Nanobody mutations against a DUF3783 domain

The target is an archaeal DUF3783 domain-containing protein, with the sequence MILLIGFRDDEVERIEEVLGEEVFSVGEGGLNREVSEVLSSPRDYHGYADVGGKFLIMHEIPGERVGEIVKGVKGVVGEVIPATTTPTSLRWRLSDLLEELKKEDEYFRSLRSPPNTS

The starting nanobody, numbered sequentially like the target, is EVQLVESGGGLVQTGGSLRLSCTASGSIASINVMGWYRQVPGTQYELVAGIRGDYYTIYEDSVKGRFTISRDNAKNTLYLQMNSLKPEDTGMYYCAGVRPSDGEWSWGQGTQVTVSS

Folding the sequences together gives this model.
């Protein structure tokens, strides 16, 4: 299952065309829910949320497919913060997961400019 | 405190392959952002490849299509598969990572890769 947070409707439609798979756009009503709850009824949380970024959450996606999905989404929107779910992250509130992913993305971008001294 | 140790370096001919390993003394699951760096003595460190989790990767342009970064959290190991090696790939290769919870970086001591013409 593929969740999109922070995407416009036209972007979501293009991503579905590119991927050849159904994706679920999650709105503000899903932000305070556990990730597992959103995944069990994704249409109940349909909408748009301005979360300061574009997030791609992949649940139970085969590892070889993950790279293709990320590439396809980046082809539509340029920048995306991707994640796969874990048993631990499934119990998180979606908003808390997105904040953690932002922090991880900042460190990931910093790989090109690591601290020179400690 | 996590210690990182690289292995798998060596001497190889142009066009050859090597697989570098980076093994952690503790769990690497908490070091979610990791990378491979290389340096020729007297030069700056160059990011070769980076990985976030086991699913999101970046590469320097000069290694795209030839090198593959991966990780196996069950084995506490980060890998760099290096194919179609060139003399310009010669250098000391370092494993590094950062724990997002506290921003602490860990660095290995390096493994030498030498590619002969």
């Amino acid at each position: 299952m593929i969740l999109l947070i922070g995407f416009r409707d036209d972007e979501v439609e293009r991503i579905e065309e590119v991927l050849g798979e159904e994706v679920f756009s999650v709105g503000e009503g899903g932000l305070n829910r556990e990730v597992s709850e959103v995944l069990s009824s994704p249409r109940d949380y349909h909408g748009y949320a301005d979360v300061g970024g574009k997030f791609l959450i992949m649940h139970e996606i085969p590892g070889e497919r993950v790279g293709e999905i990320v590439k396809g989404v980046k082809g539509v929107v340029g920048e995306v913060i991707p994640a796969t779910t874990t048993p631990t992250s499934l119990r998180w509130r979606l908003s808390d997961l997105l904040e953690e992913l932002k922090k991880e993305d900042e460190y990931f971008r910093s790989l090109r400019s690591p601290p020179n001294t400690s | 405190e996590v210690q990182l140790v690289e292995s798998g370096g060596g001497l190889v001919q142009t066009g050859g392959s090597l697989r570098l390993s980076c093994t952690a003394s503790g769990s690497i699951a908490s070091i979610n952002v990791m990378g491979w760096y290389r340096q020729v003595p007297g030069t700056q460190y160059e990011l070769v490849a980076g990985i976030r989790g086991d699913y999101y990767t970046i590469y320097e342009d000069s290694v795209k299509g030839r090198f593959t970064i991966s990780r196996d959290n069950a084995k506490n190991t980060l890998y760099l598969q290096m194919n179609s090696l060139k003399p310009e790939d010669t250098g000391m290769y370092y494993c590094a990572g950062v724990r997002p919870s506290d921003g602490e970086w860990s660095w290995g001591q390096g493994t030498q890769v030498t590619v002969s013409s």

All structures and binding effects described here are computed predictions, and none has been measured.

In the first round, the binder takes G50T and V98W. Its G50, in CDR2, only grazes the target's F108 and L111, while V98, in CDR3, rests against the target's Y107. Are these mutations predicted to let the binder engage the target more strongly? No, far less strongly. No reliable complex emerges, so there are no new contacts to read. Both residues grow, and either could crowd the interface. The starting design remains the parent, the best design so far.

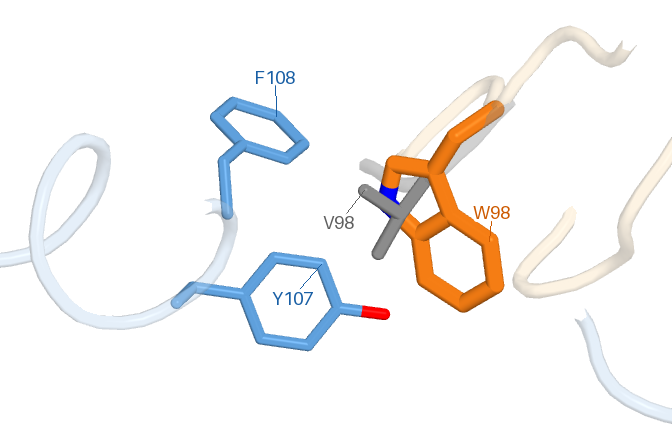
V98W beside the target's Y107 and F108, with the old side chain in gray, the new one in orange and target residues in blue. Only one of the repeated predictions is pictured each time, with dashes for its possible hydrogen bonds; the description keeps to bonds found in a majority of the models.

Next come Y55F in CDR2 and P100V in CDR3. The binder's Y55 lies against the target's V66, A83 and T84, and its P100 against E104 and Y107. How would the pair change the modelled interaction? They would strengthen it. F55 adds the target's M58 and P82, and V100 adds K103. Nearby, the binder's V33 gains the target's E104, while Y56 loses V70. A ring without a hydroxyl may suit this largely nonpolar patch, though the gain could come from either mutation. Both are carried into the new parent.

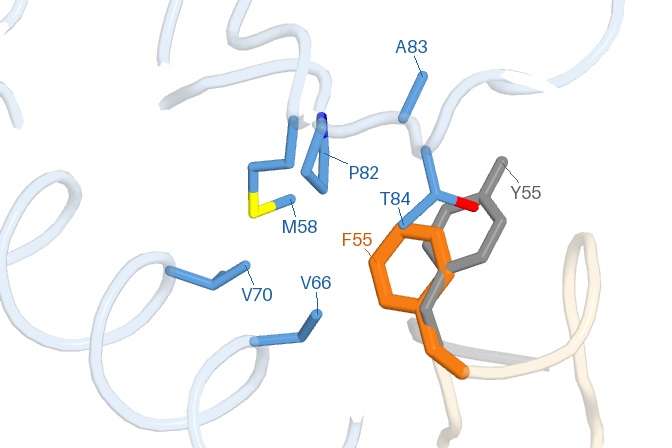
Y55F among the target's M58, V66, V70, P82, A83 and T84.

The following round pairs V33D with T57I. The binder's V33, in CDR1, touches the target's E104, Y107, F108 and L111, whereas T57 just brushes F108. Is the predicted interaction likely to be reinforced? No, it is likely to be badly undermined, and the parent stays. The variant has no trustworthy pose. Placing a negative charge among nonpolar side chains and beside a glutamate is a plausible cause, although T57I may contribute.

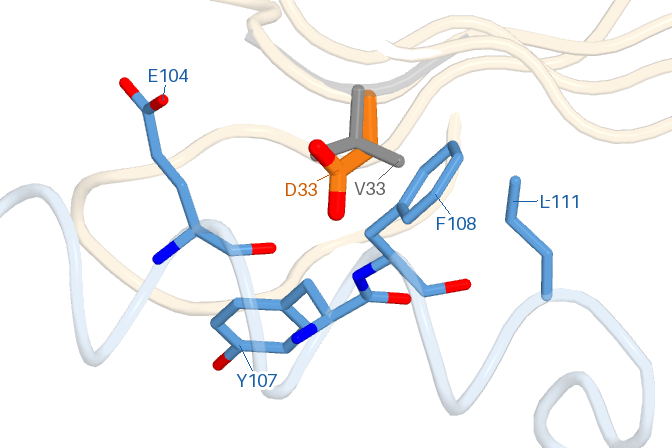
V33D, overlaid on the parent's pose, with the target's E104, Y107, F108 and L111.

I58Q alters a CDR2 residue of the binder that leans on the target's F108. True or false: this mutation is expected to cost the binder some of its binding. False; it gains predicted binding. Q58 still touches F108, and it adds hydrogen bonds to that residue's backbone and to the target's R112. The amide probably helps by satisfying polar groups that isoleucine cannot. I58Q joins the parent.

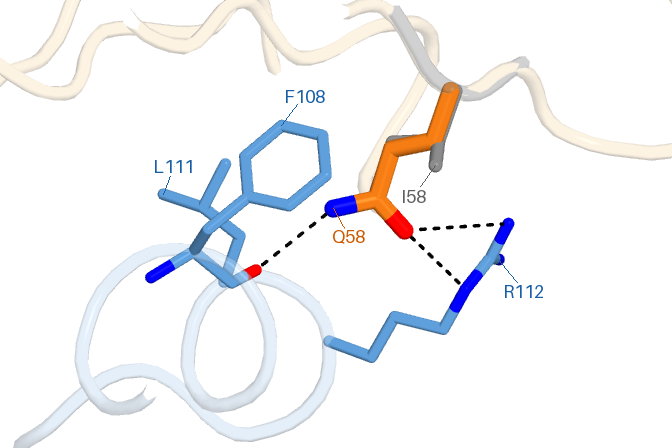
I58Q with the target's F108, L111 and R112.

R52N and D54Q arrive together in CDR2. The binder's R52 forms a salt bridge with the target's E104, hydrogen-bonds to the backbone of P82 and lies along E104 and F108. Its D54 hardly reaches the target's T84. Does the pair favour predicted binding or disfavour it? It strongly disfavours it, and both are dropped. Q54 gains the target's A83 and L101 and a hydrogen bond to the T84 backbone, but N52 keeps neither of arginine's polar links. The binder's N32 also loses its hydrogen bond to E104, and F55 slips off V66 and P82. These losses seem to outweigh whatever Q54 offers.

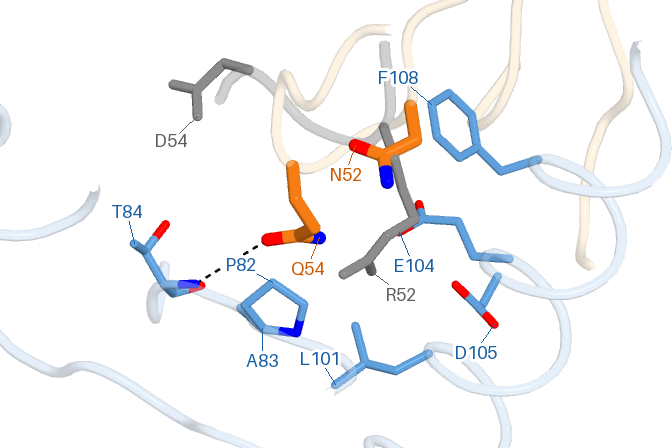
R52N and D54Q with the target's P82, A83, T84, L101, E104 and F108.

G50R, on its own, changes the binder glycine that skims the target's F108 and L111. Will it let the binder engage the target more strongly in the prediction? No, much less strongly, so the parent is unchanged. No dependable pose is found. There is probably too little room here for a long side chain.

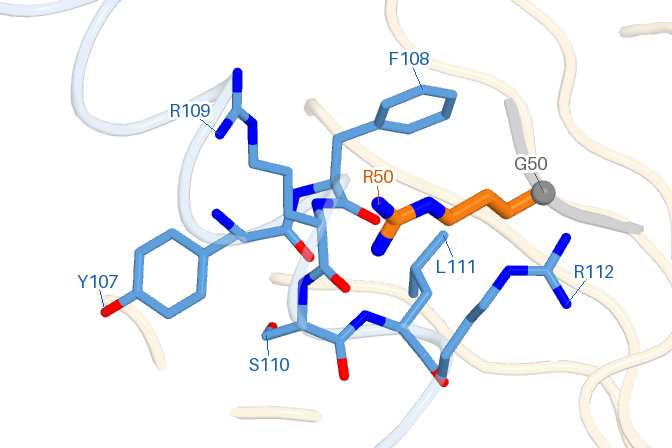
G50R, overlaid on the parent's pose, with the target's Y107 through R112.

Another round combines Y56F and Q58M. In the parent, the binder's Y56 hydrogen-bonds to the target's K74 and contacts P82 and F108, while Q58 bonds to R112 and the F108 backbone. How would these mutations change the computed interaction? They likely wouldn't change it, and the parent is retained. The hydrogen bonds go, but M58 of the binder lies against the target's F108 and R112, and F56 settles against the target's M58, V66, P82 and A83. The binder's F55 trades P82 and A83 for G63. New nonpolar contact may offset the lost bonds.

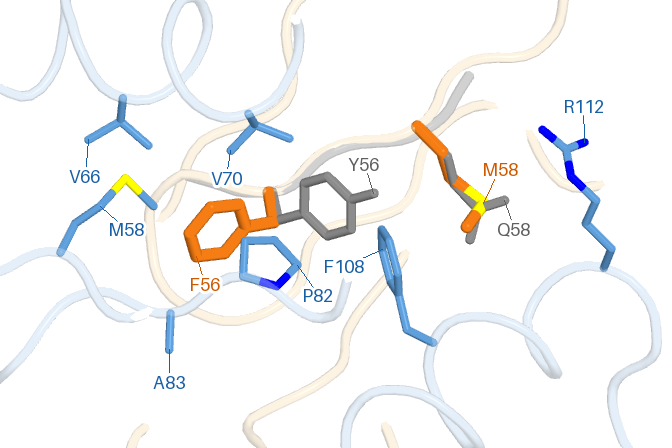
Y56F and Q58M with the target's M58, V66, P82, A83, F108 and R112.

G50L places leucine at the binder position that faintly touches the target's F108 and L111. Is this likely to reinforce the modelled interaction? No, it is likely to undermine it severely, and it is discarded. The complex cannot be placed with confidence. Leucine matches these nonpolar neighbours chemically yet fares like arginine, which points to size as the obstacle.

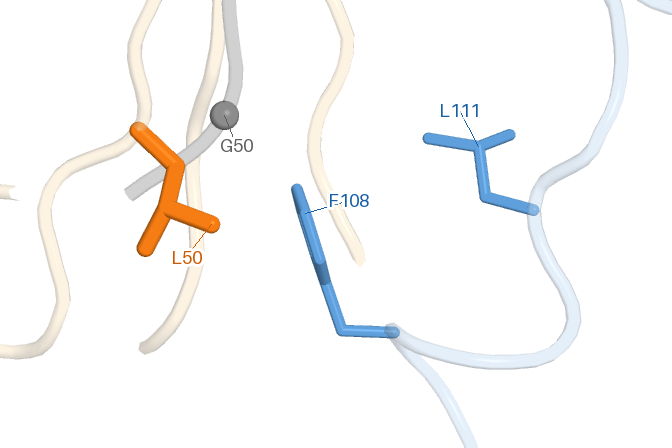
G50L next to the target's F108 and L111.

N32S changes a CDR1 residue of the binder that both touches and hydrogen-bonds to the target's E104. True or false: the mutation would cost some predicted binding. False; binding is expected to be retained at about the same level. S32 keeps the hydrogen bond with less surrounding contact, suggesting that asparagine's extra bulk matters little. The parent keeps N32.

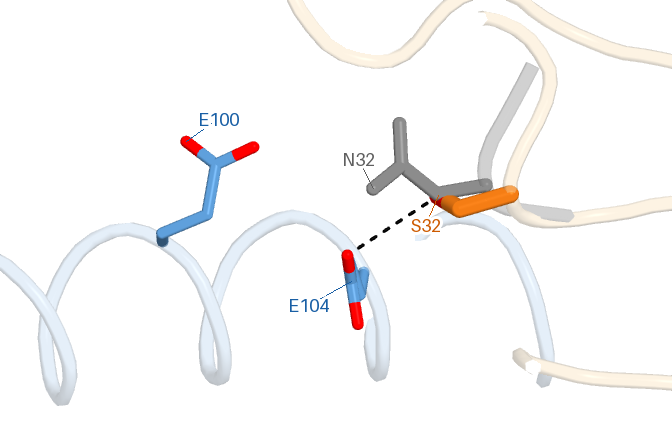
N32S near the target's E100 and E104.

N32P replaces the same binder asparagine, still bonded to the target's E104. Does proline favour binding or disfavour it in the model? It favours it, and N32P enters the parent. P32 rests against E104 with no hydrogen bond, and the binder's W107 loses contact with the target's T117. The contacts don't explain the gain. One possibility is that proline steadies CDR1 in a suitable shape.

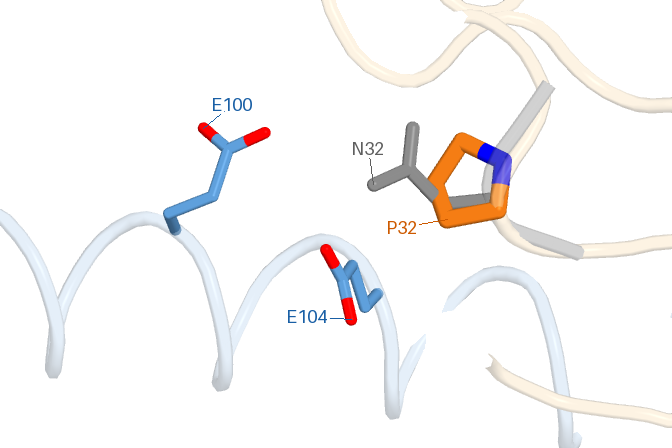
N32P near the target's E100 and E104.

G50Y is then tried with Y56Q. The binder's G50 makes only glancing contact with the target's F108 and L111, and Y56 bonds to K74 while touching P82 and F108. Is the binder predicted to engage the target more strongly? No, far less strongly, and neither mutation is kept. No credible pose results. Tyrosine fits the pattern of crowding at position 50, so the effect of Y56Q cannot be read separately.

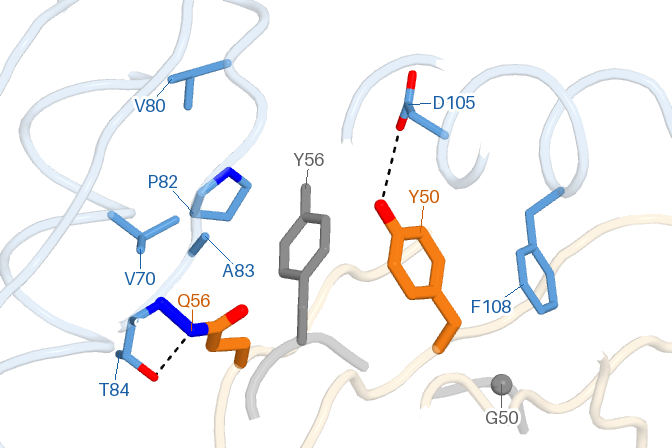
G50Y and Y56Q with target residues including V70, V80, P82, A83 and F108.

The next pair is R52I and Y59R. The binder's R52 holds the target's E104 by a salt bridge and the P82 backbone by a hydrogen bond, also touching F108. Y59 bonds through its own backbone to the target's R112. How would the pair change the predicted interaction? It would weaken it greatly, leaving the parent in place. I52 touches E104 and F108 without polar links, and R59 has no lasting target contact. The binder's F55 loses the target's M58 and V66, and Q58 loses its bond to the F108 backbone. Removing the salt bridge and putting a positive charge near R112 could both contribute.

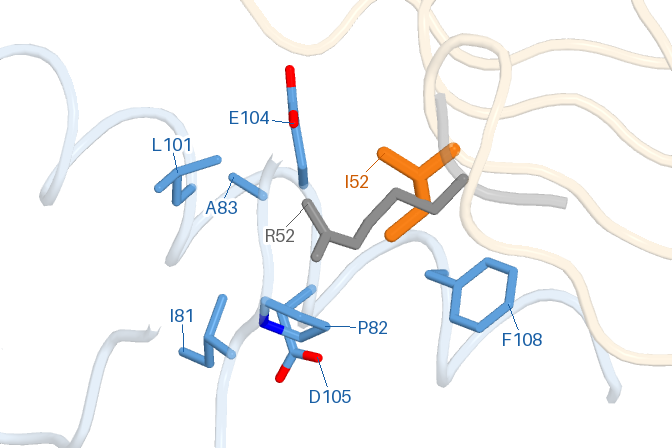
R52I with target residues including P82, L101, E104, D105 and F108.

V98Y alters the binder valine that sits against the target's Y107. Is the computed interaction likely to be reinforced? No, it is likely to be heavily undermined, and V98 stays. Y98 keeps the contact and even adds a hydrogen bond to Y107, while the binder's W105 loses the target's P114. Such small contact changes hardly account for the drop, but a large ring may disturb how CDR3 sits, as tryptophan may have done earlier.

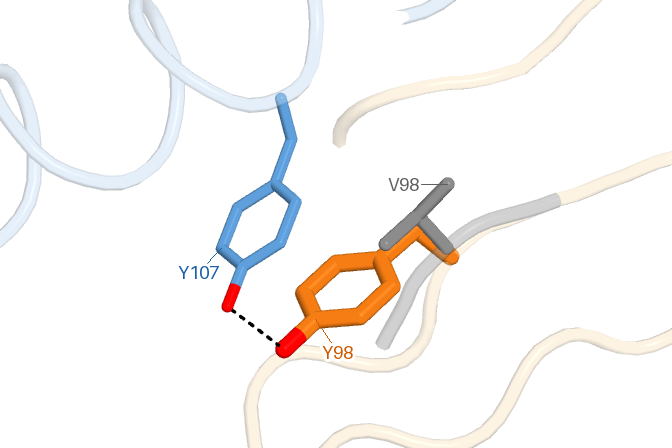
V98Y beside the target's Y107.

E104T concerns the binder's own E104, a CDR3 residue with no persistent target contact. True or false: this mutation is predicted to cost some binding. False; modelled binding is retained, about level with the parent, which stays. T104 makes no lasting contact either, which probably explains the indifference.

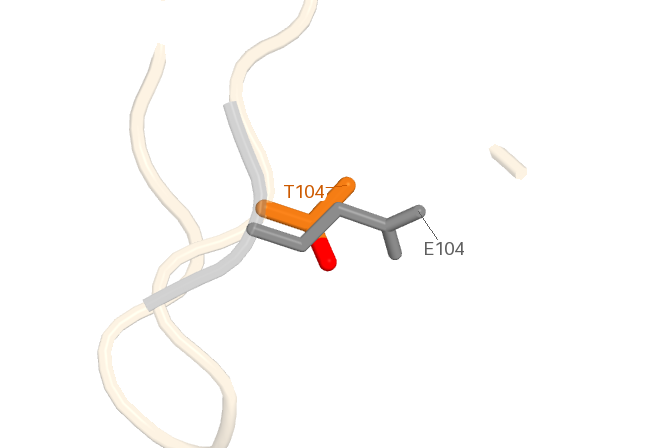
E104T on the binder, with no target residue close enough to be drawn.

G50M comes with Y56I. The binder's G50 again just grazes the target's F108 and L111, and Y56 meets K74, P82 and F108. Do these mutations favour predicted binding or disfavour it? They disfavour it by a wide margin and are set aside. M50 does reach the target's F108, L111 and R112, but I56 keeps only P82. The binder's Y37 loses the target's P114, and F55 exchanges M58 and P82 for G63. Methionine may fit only by displacing other contacts, though losing the ring at 56 could also matter.

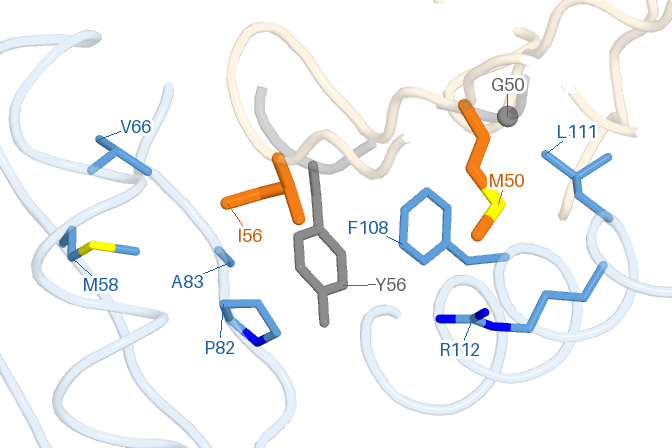
G50M and Y56I with the target's M58, V66, P82, A83, F108, L111 and R112.

I51V is paired with Y59Q. The binder's I51 scarcely touches the target's F108 and L111, and the backbone of its Y59 bonds to R112. Will the pair let the modelled binder engage the target more strongly? No, less strongly, so the parent stands. V51 remains marginal, Q59 only brushes R112, and the binder's Q58 loses its own bond to R112. The looser hold on that arginine is a likely cause, though the two mutations cannot be separated.

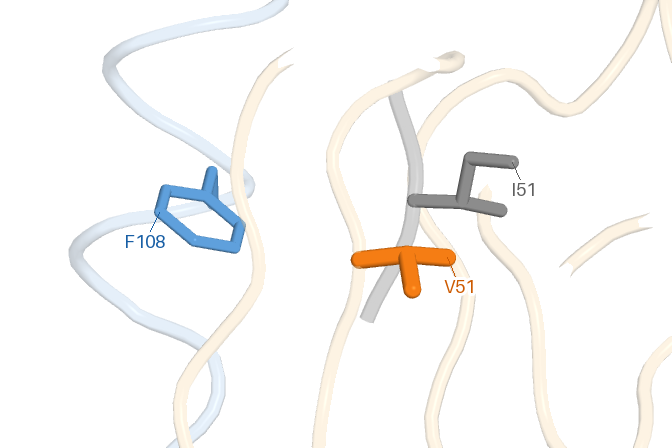
I51V near the target's F108.

R52S, alone, replaces the binder arginine that links the target's E104 and P82 backbone and lies against F108. How would it change the predicted interaction? It would weaken it sharply, and R52 is kept. S52 touches only F108, and the binder's Y56 loses its bond to the target's K74. This isolates position 52 and suggests that arginine's reach and charge, also absent with asparagine and isoleucine, anchor CDR2.

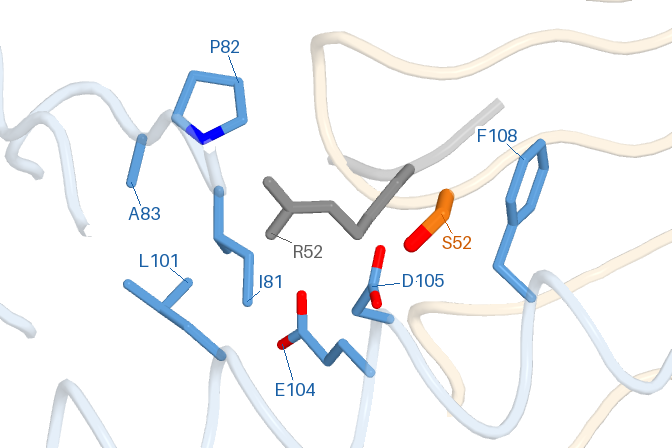
R52S with target residues including P82, L101, E104, D105 and F108.

The best design overall carries N32P, Y55F, I58Q and P100V. It has a confidently modelled interface and is predicted to bind far better than the starting nanobody. Its sequence is EVQLVESGGGLVQTGGSLRLSCTASGSIASIPVMGWYRQVPGTQYELVAGIRGDFYTQYEDSVKGRFTISRDNAKNTLYLQMNSLKPEDTGMYYCAGVRVSDGEWSWGQGTQVTVSS

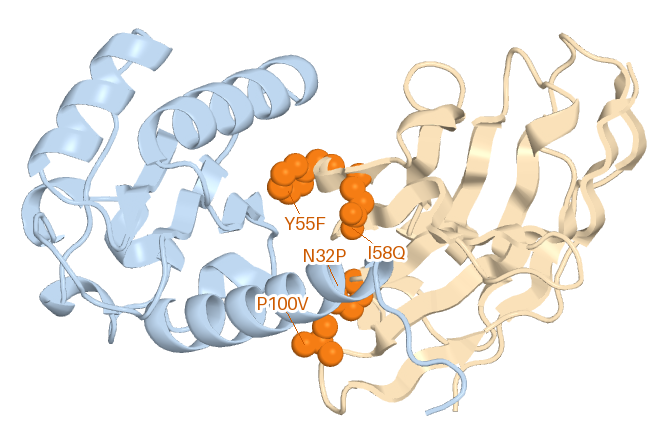
The final complex, with the target in pale blue, the binder in pale orange and side chains that differ from the start as orange spheres.

For this target, the predictions favour a binder that covers the helical face bearing E104, Y107, F108 and L111 with compact nonpolar residues, here V33, V98 and V100, with proline at 32. They favour arginine at binder position 52 to reach the target's E104 and P82 backbone, and aromatic rings at 55 and 56 for the patch around its M58, V66 and P82. Glutamine at 58 and tyrosine at 59 suit the target's R112, although methionine at 58 holds level when paired with F56. The binder's Y37, L47, W105 and W107, never varied, cover the stretch from the target's L111 to P115.

The predictions argue against replacing the binder's G50 with a larger residue, substituting R52 or putting a large ring at 98. With less certainty, because these mutations come only in pairs, they also discourage a negative charge at 33, a non-aromatic residue at 56 and the loss of Y59.